The binder covers a largely helical face of the bacterial addiction module toxin RelE. The surface runs from F6, L14 and R15, across the helix bearing R22, R23, Y27, D30 and H34, to the loop at A39.

Target sequence: MKPIKFVATALDDLREFPLVVRRECGYQLDRAQHGLEPADWKAMPGVGLGVREIRVRDHTGAFRVIYAAKLADYVYVLHCFQKKSQKTSAADLNLAAKRLAQVVAEIKEGER

The binder is an antibody Fv with this starting sequence: VH: QVQLVQSGAEVKKPGSSVKVSCKASGGTLSDYFVHWVRQAPGQGLEWMGEIAPLFGVEDYNQRFKGRVTITADESTSTAYMELSSLRSEDTAVYYCARTDYTLGSRALAIWGQGTLVTVSS VL: DIVMTQTPLSLSVTPGQPASISCRSSQSLLNSNGNSDLHWYLQKPGQSPQLLIYEASNRESGVPDRFSGSGSGTDFTLKISRVEAEDVGVYYCMQNLQLPPTFGQGTKLEIK

Structure prediction before any mutation:
Amino acid sequence: MKPIKFVATALDDLREFPLVVRRECGYQLDRAQHGLEPADWKAMPGVGLGVREIRVRDHTGAFRVIYAAKLADYVYVLHCFQKKSQKTSAADLNLAAKRLAQVVAEIKEGER
Amino acid sequence: QVQLVQSGAEVKKPGSSVKVSCKASGGTLSDYFVHWVRQAPGQGLEWMGEIAPLFGVEDYNQRFKGRVTITADESTSTAYMELSSLRSEDTAVYYCARTDYTLGSRALAIWGQGTLVTVSS
Amino acid sequence: DIVMTQTPLSLSVTPGQPASISCRSSQSLLNSNGNSDLHWYLQKPGQSPQLLIYEASNRESGVPDRFSGSGSGTDFTLKISRVEAEDVGVYYCMQNLQLPPTFGQGTKLEIK
Repeated sequence: MKPIKFVATALDDLREFPLVVRRECGYQLDRAQHGLEPADWKAMPGVGLGVREIRVRDHTGAFRVIYAAKLADYVYVLHCFQKKSQKTSAADLNLAAKRLAQVVAEIKEGER
Repeated sequence: QVQLVQSGAEVKKPGSSVKVSCKASGGTLSDYFVHWVRQAPGQGLEWMGEIAPLFGVEDYNQRFKGRVTITADESTSTAYMELSSLRSEDTAVYYCARTDYTLGSRALAIWGQGTLVTVSS
Repeated sequence: DIVMTQTPLSLSVTPGQPASISCRSSQSLLNSNGNSDLHWYLQKPGQSPQLLIYEASNRESGVPDRFSGSGSGTDFTLKISRVEAEDVGVYYCMQNLQLPPTFGQGTKLEIK
């Protein structure tokens, strides 16, 4: 089982989700920590190898949690956001990729 | 493993409040859903509310009409349940219980020893 | 609220004989993962409840294999293949799929 690390503002962003959505995200991230698949997820190879998007919705919209579980001994939550359109925006993908690069750099620094 | 240790029994008068603590040993509190469940003498289990501080979750059973407040102190790995405007019907054993993420389920896997609260006039 | 109905409310069983406890929910307990969010607890006299079965059919660590759970959706069963003296107590089913989480009324098991 892997502990969670929230990158940059990801935790604050998750806490802005509706309560029902936050409760569901908590349980789905718990599954990811056990190496299990979330109920509804999508591979995000454009962000990085082993990056996935947890997909949750309620009556107010569709919400996404982008995470990486194949790096060090952690599940890294990179970006949490509400979708504004059918496709995940380039801005959200670029932010997740930027945060992944930060995590990879930090891991390499600790390996020295 | 993780154990939940609750504060001791209390005797209270009607109209007062009680605050029961639940301390996690051998782990942290912040990554988990902590629930409060009570049991009146000879009765079944009744869910009171939950907190998950990491995710900003705080939910209450409407049957208590705002008399319950659940809080957590992450630095001491301790959750608290406060029940106000006590009535004789609130005489019960109060349990804290926690999910265990090693199961990947919403089951209440770990339970405290219980705290008897007696409300007598 | 999801109503959880247990039958019977009381059992008196000769040691070595089987026992069966039913739990029915007023709504489906299937979660988005396809698992039923139905859990069984035993409360032995003078003790806290302890988890026996999670997600309808998975035994918790340390639970004897004479305990088994089955069912899906709305109808669930806990079976004890051969009742022993240590099995005495009150059995509860519970759902945590929807707020508020709810318990069945309990089934008291006694030895004849």

Heavy-chain residues carry the prefix H:, light-chain residues carry L:, and target residues have no prefix. Numbering is sequential along each chain and follows no antibody scheme. Nothing here has been assayed, and all structures and effects on binding are a model's predictions. Each mutant is made from, and compared with, the best design so far, called the template.

## Mutant 1: H:F55Y and H:L103I

Against the target, the form with H:F55Y and H:L103I is predicted to perform better than the starting design. In CDR-H2, tyrosine keeps the phenylalanine's packing against L14 and G26 and also reaches L29. In CDR-H3, isoleucine grazes H34, where leucine has no steady contact. Elsewhere, H:H35 gains a hydrogen bond to Y27. A closer fit may explain the gain, though neither change can be credited alone. Both enter the template.

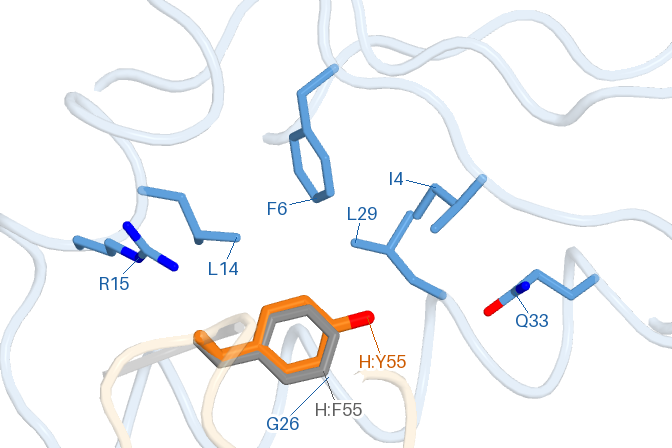
H:F55Y among target residues including L14, G26 and L29, with the old side chain gray, the new one orange and the target's residues blue. Only one of the repeated predictions is pictured each time, with dashes for its possible hydrogen bonds; the description keeps to bonds found in a majority of the models.

## Mutant 2: H:E50W and L:L99W

Versus the template, the mutant with H:E50W and L:L99W is predicted to bind far worse. Both original residues lie against R23, and H:E50 forms a salt bridge with it. The mutant cannot be placed reliably on the target, so its contacts are unknown. The tryptophans probably crowd R23 while depriving it of an acidic partner.

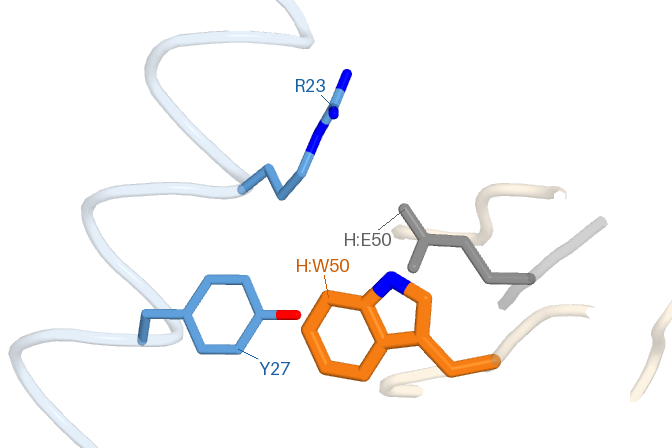
H:E50W with target residues R23 and Y27.

## Mutant 3: H:P53M

When binding is modelled for H:P53M, the change hurts it. The CDR-H2 proline only brushes R15, and the methionine form yields no trustworthy structure of the complex. So faint a contact does not explain the loss, although proline's rigid backbone may help shape the loop.

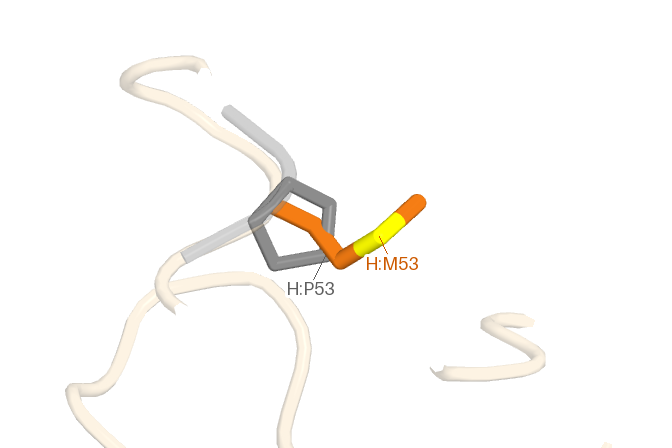
H:P53M, with no target residue near enough to be drawn.

## Mutant 4: H:Y101W

Carrying H:Y101W, the binder forms a predicted interaction that roughly matches the template's. Either ring at this CDR-H3 position rests against M1 and H34, and a backbone hydrogen bond to H34 persists. The larger ring appears to add nothing useful, and the template keeps tyrosine.

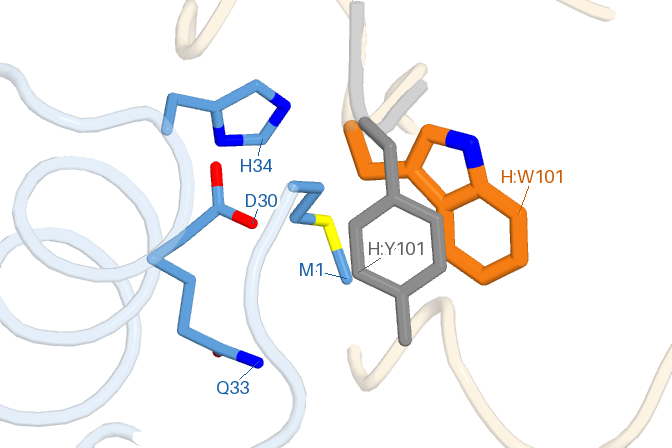
H:Y101W with target residues M1, D30, Q33 and H34.

## Mutant 5: H:G56D

In terms of predicted binding, H:G56D makes the binder superior to the template. Aspartate retains glycine's backbone hydrogen bond to R22 and adds a side chain that lies against R15. Backbone hydrogen bonds also appear from H:Y55 to R22 and from L:N33 to A39. No salt bridge with R15 is seen, so the benefit may come from packing and a better-seated loop. The change is carried forward.

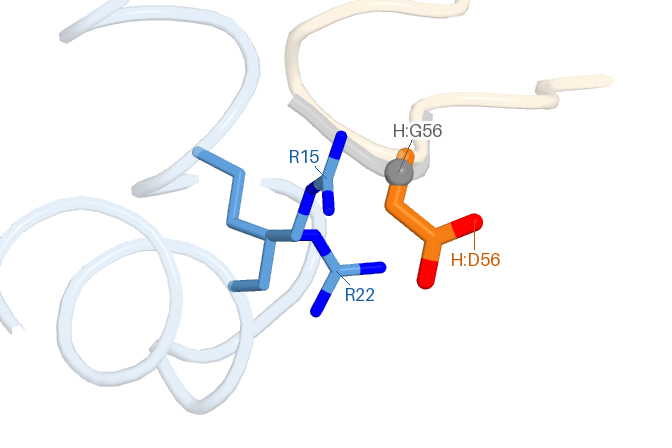
H:G56D with target residues R15 and R22.

## Mutant 6: H:Y101H

Against the target, the H:Y101H form is computed to perform far better than the template. In the current template, tyrosine engages only H34. Histidine keeps the backbone hydrogen bond there, packs against M1 and D30, and hydrogen-bonds to D30. Its compact ring plausibly puts a polar nitrogen within reach of the carboxylate, making a bond that neither tyrosine nor tryptophan forms. Histidine joins the template.

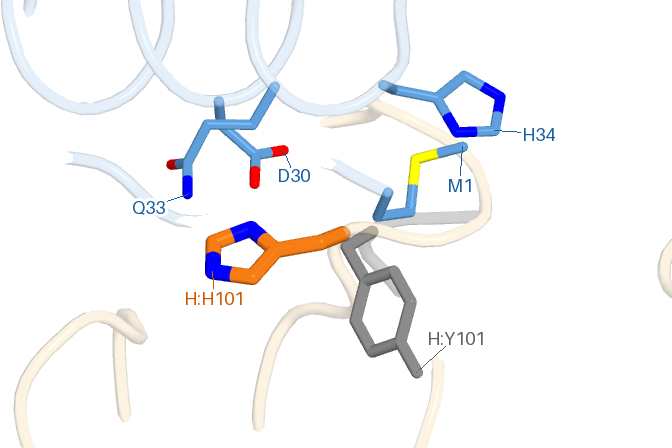
H:Y101H with target residues M1, D30, Q33 and H34.

## Mutant 7: H:E50I and H:P53E

Versus the template, H:E50I with H:P53E is expected to bind worse. Isoleucine loses the salt bridge to R23 and scarcely reaches it, while H:E53 turns a glancing contact with R15 into a backbone hydrogen bond. R23 gains backbone hydrogen bonds from L:N96 and L:L97 but loses its salt bridge with H:D59. The bonds from H:H35 to Y27 and L:S32 to A39 also go. Leaving the charge of R23 unbalanced is a likely cost, though the changes are not tested apart.

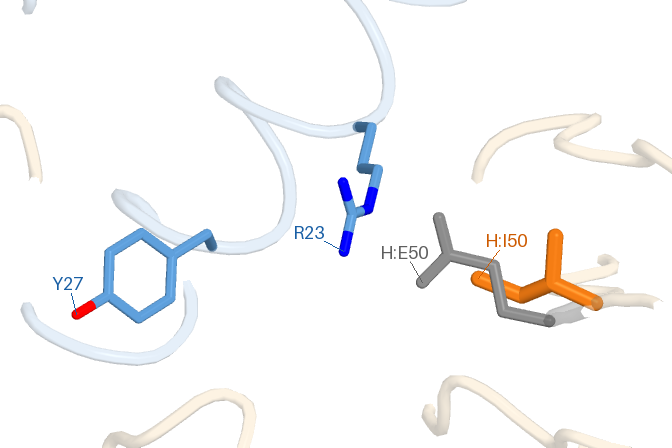
H:E50I with target residues R23 and Y27.

## Mutant 8: H:V57D and H:H101R

Binding is modelled for H:V57D with H:H101R, and the pair hurts it badly. In the template, H:V57 nestles against L19, R22 and R23, and H:H101 hydrogen-bonds to D30. No dependable arrangement emerges for the mutant. Aspartate may be a poor match for L19 and the nonpolar stems of the arginines, and arginine may be too long for the histidine's site.

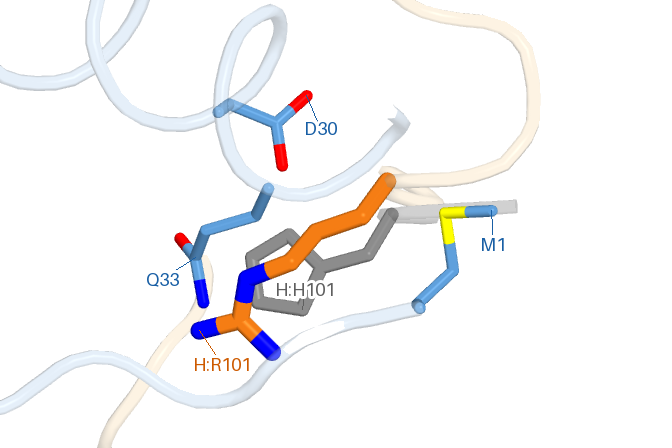
H:H101R, laid onto the template's pose, with target residues M1, D30 and Q33.

## Mutant 9: H:E50S and H:I103L

Carrying H:E50S and H:I103L, the binder forms a far weaker predicted interaction than the template. Serine gives up both the packing and the salt bridge with R23. Leucine still skims H34 but no longer L36. H:H35 loses its bond to Y27 and H:D59 leaves L19, although H:R106 also moves clear of the like charge on R23. Since little changes at H:103, the missing glutamate is the likelier cause.

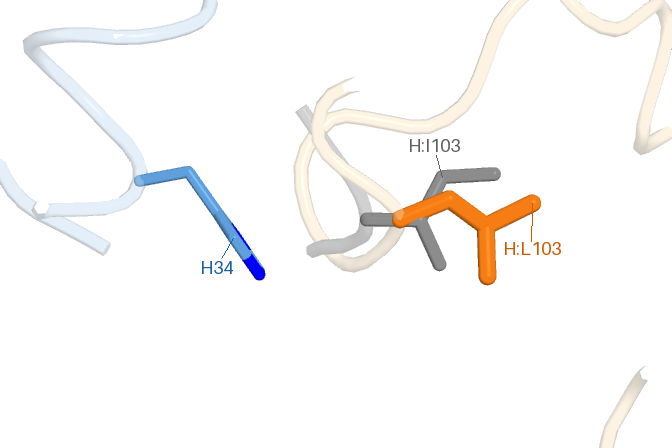
H:I103L with target residue H34.

## Mutant 10: H:D56H and L:S32F

In terms of computed binding, H:D56H with L:S32F leaves the binder about on par with the template. Histidine reproduces aspartate's contacts with R15 and R22, which suggests that having a side chain here matters more than its charge. In CDR-L1, phenylalanine trades serine's hydrogen bond to the A39 backbone for packing against D40. Neither change is kept.

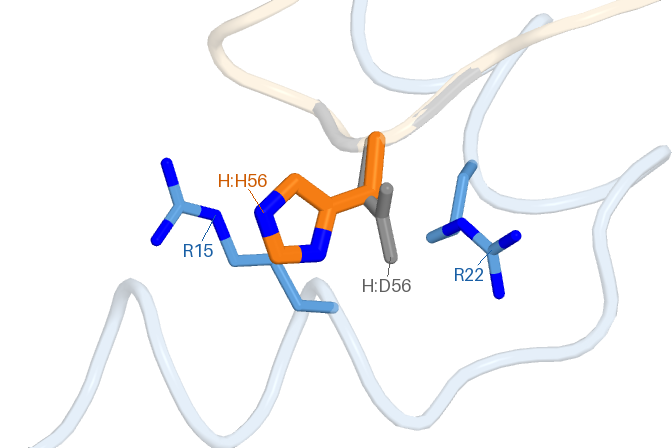
H:D56H with target residues R15 and R22.

## Mutant 11: H:R106S and L:L99D

Against the target, the form with H:R106S and L:L99D is predicted to perform far worse than the template. Serine in CDR-H3 still meets Y27 and removes a positive charge near R23, but it forfeits the salt bridge to E24. Aspartate in CDR-L3 replaces leucine's packing against R23 with a salt bridge. The more favorable charges around R23 apparently cannot make up for the lost E24 pairing, the lost nonpolar contact, or both.

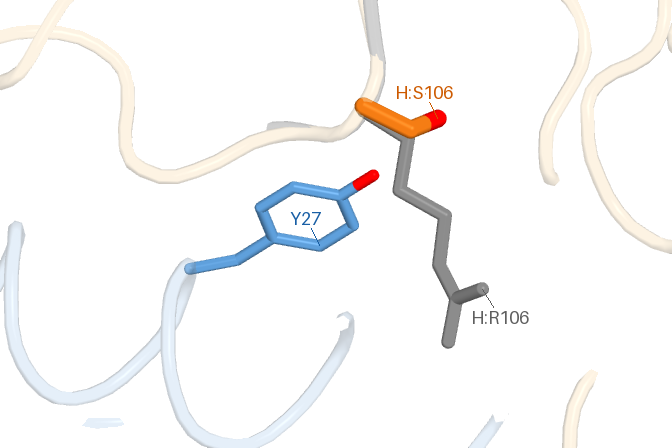
H:R106S with target residue Y27, the old binder laid onto the new pose.

## Mutant 12: L:S32G

Versus the template, L:S32G is predicted to bind about equally well. Glycine loses the hydrogen bond to the A39 backbone and retains only a faint contact there. That bond therefore seems to contribute little, perhaps because water can replace it. The template is unchanged.

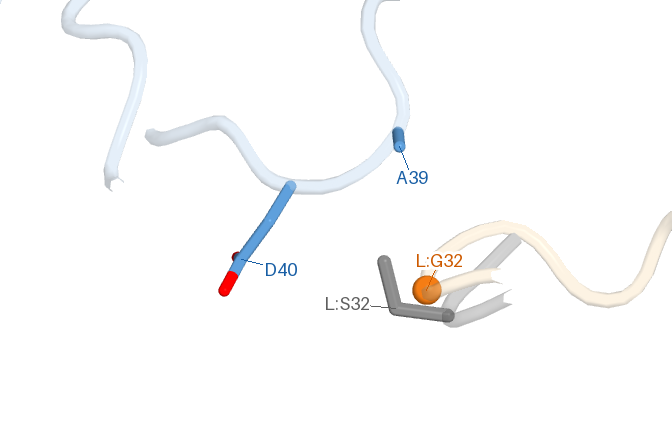
L:S32G with target residues A39 and D40.

## Mutant 13: H:Y55F and H:T102I

Binding is computed for H:Y55F with H:T102I, which together hurt it. Phenylalanine keeps all of tyrosine's contacts, including L29, so that contact does not require the hydroxyl. Isoleucine loses threonine's backbone hydrogen bond to H34 and only grazes the residue. This points tentatively to H:T102I, whose bulkier side chain may shift the CDR-H3 backbone.

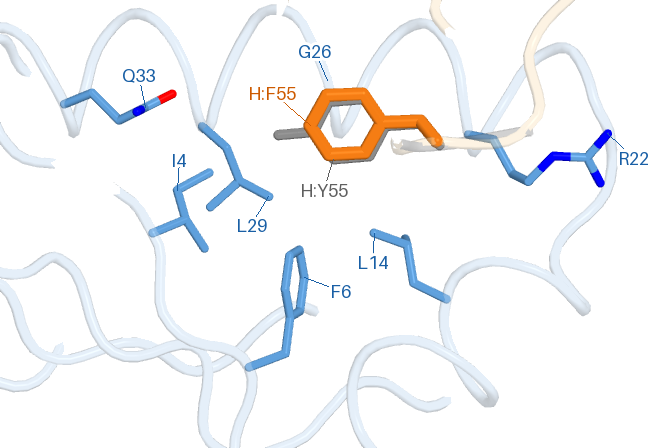
H:Y55F among target residues including L14, R22, G26 and L29.

## Mutant 14: H:R106Y

Carrying H:R106Y, the binder forms a modelled interaction far weaker than the template's. Tyrosine stays against Y27, packs against E24 and hydrogen-bonds to E24 and Q28, while H:T99 gains contact with Y27. The salt bridge to E24 is gone, however, as it is with serine. Neutral contacts seem to be a poor substitute for this charge pair.

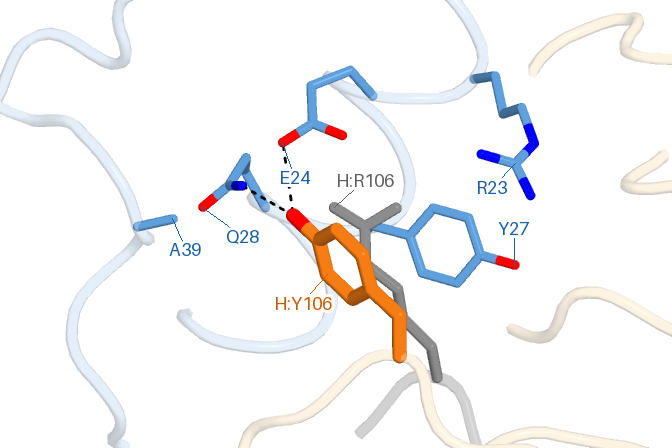
H:R106Y among target residues including R23, E24, Y27 and Q28.

## Mutant 15: L:P101Q

In terms of expected binding, L:P101Q makes the binder inferior to the template. The CDR-L3 proline lightly touches R23, and glutamine adds only a marginal contact with Y27. Further away, L:N33 gains packing against R31, but L:E55 loses its salt bridge to R31, and the bonds from H:H35 to Y27 and L:S32 to A39 disappear. These scattered effects suggest that proline supports the shape of the binding site.

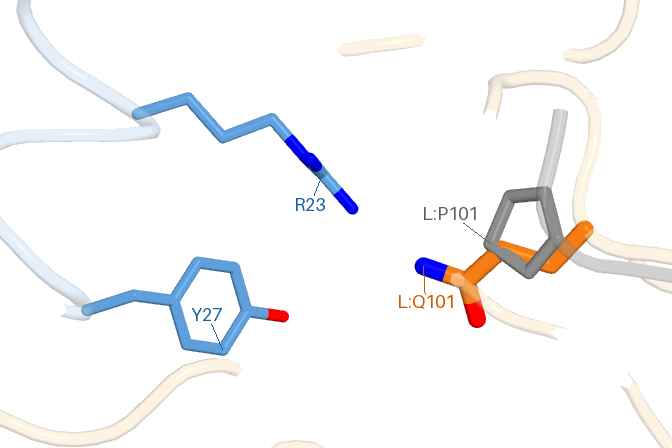
L:P101Q with target residues R23 and Y27.

## Mutant 16: L:L97E

Against the target, the L:L97E form is predicted to perform about on a par with the template. Leucine hardly reaches R23, and glutamate finds no lasting partner. L:N96 loses its hydrogen bond to Y27 at no evident cost. The side chain at L:97 appears peripheral, and leucine stays.

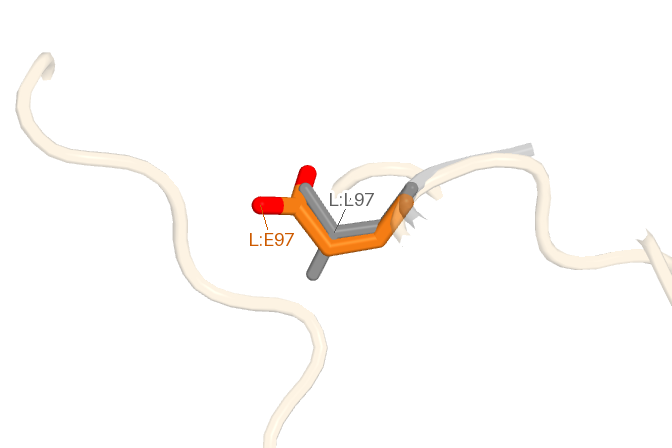
L:L97E, with no target residue near enough to be drawn.

## Mutant 17: L:S32K and L:L99V

Versus the template, L:S32K with L:L99V is predicted to bind better. Lysine gives up the hydrogen bond to A39 to lie against D40 and form a salt bridge with it, despite the nearby positive charge of R57. Valine preserves the packing against R23, while H:D59 loses its contacts with L19 and R23. The D40 salt bridge, which phenylalanine and glycine cannot make, is a plausible source of the gain, but valine may share the credit. Both changes are kept.

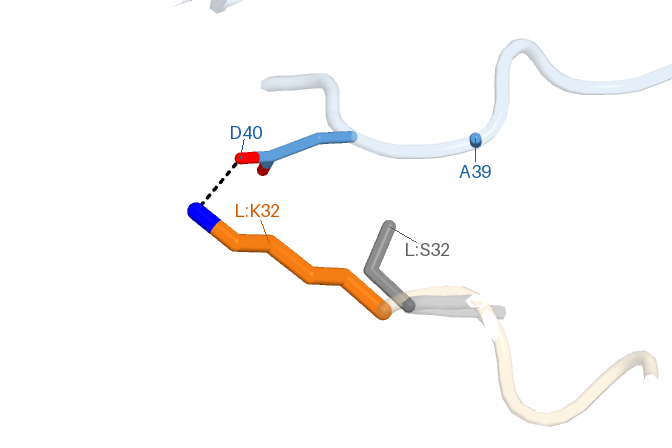
L:S32K with target residues A39 and D40.

## The resulting design

Mutant 17 is the best design overall. It carries H:F55Y, H:G56D, H:Y101H, H:L103I, L:S32K and L:L99V, and is predicted to bind far better than the starting design, through a confidently modelled interface.

Final sequence: VH: QVQLVQSGAEVKKPGSSVKVSCKASGGTLSDYFVHWVRQAPGQGLEWMGEIAPLYDVEDYNQRFKGRVTITADESTSTAYMELSSLRSEDTAVYYCARTDHTIGSRALAIWGQGTLVTVSS VL: DIVMTQTPLSLSVTPGQPASISCRSSQSLLNKNGNSDLHWYLQKPGQSPQLLIYEASNRESGVPDRFSGSGSGTDFTLKISRVEAEDVGVYYCMQNLQVPPTFGQGTKLEIK

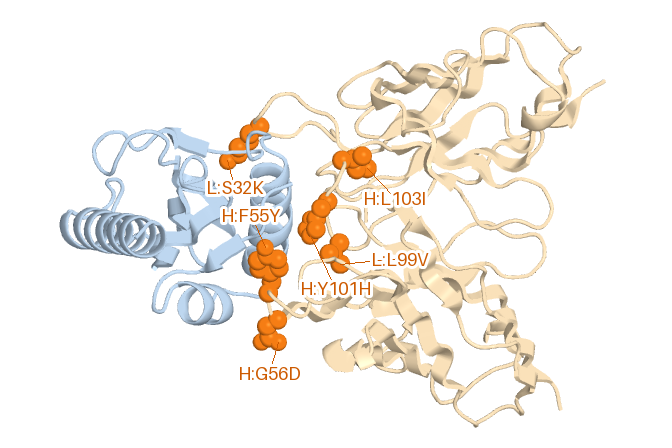
The whole final complex, with the target pale blue, the binder pale orange and side chains that differ from the start as orange spheres.

## What the target wants

The predictions favor a binder that pairs with the charged residues along the central helix: glutamate at H:50 for R23, arginine at H:106 for E24, and a compact hydrogen-bonding histidine at H:101 for D30. At the edge, lysine at L:32 facing D40 is favored, at least alongside valine at L:99.

Around these pairs, they favor an aromatic ring at H:55 over L14, G26 and L29, a side chain such as aspartate or histidine at H:56 against R15, and modest nonpolar residues at H:57 and L:99 beside R23. H:F33 also packs against R23, G26 and Y27, but is never varied.

The predictions argue against replacing H:R106, even with a residue that makes more contacts, and against disturbing the prolines at H:53 and L:101, however little they touch the target. On the less certain evidence of paired changes, they also disfavor removing the acid at H:50, crowding R23 with large rings, putting charge at H:57 or L:99, and exchanging H:T102 for isoleucine.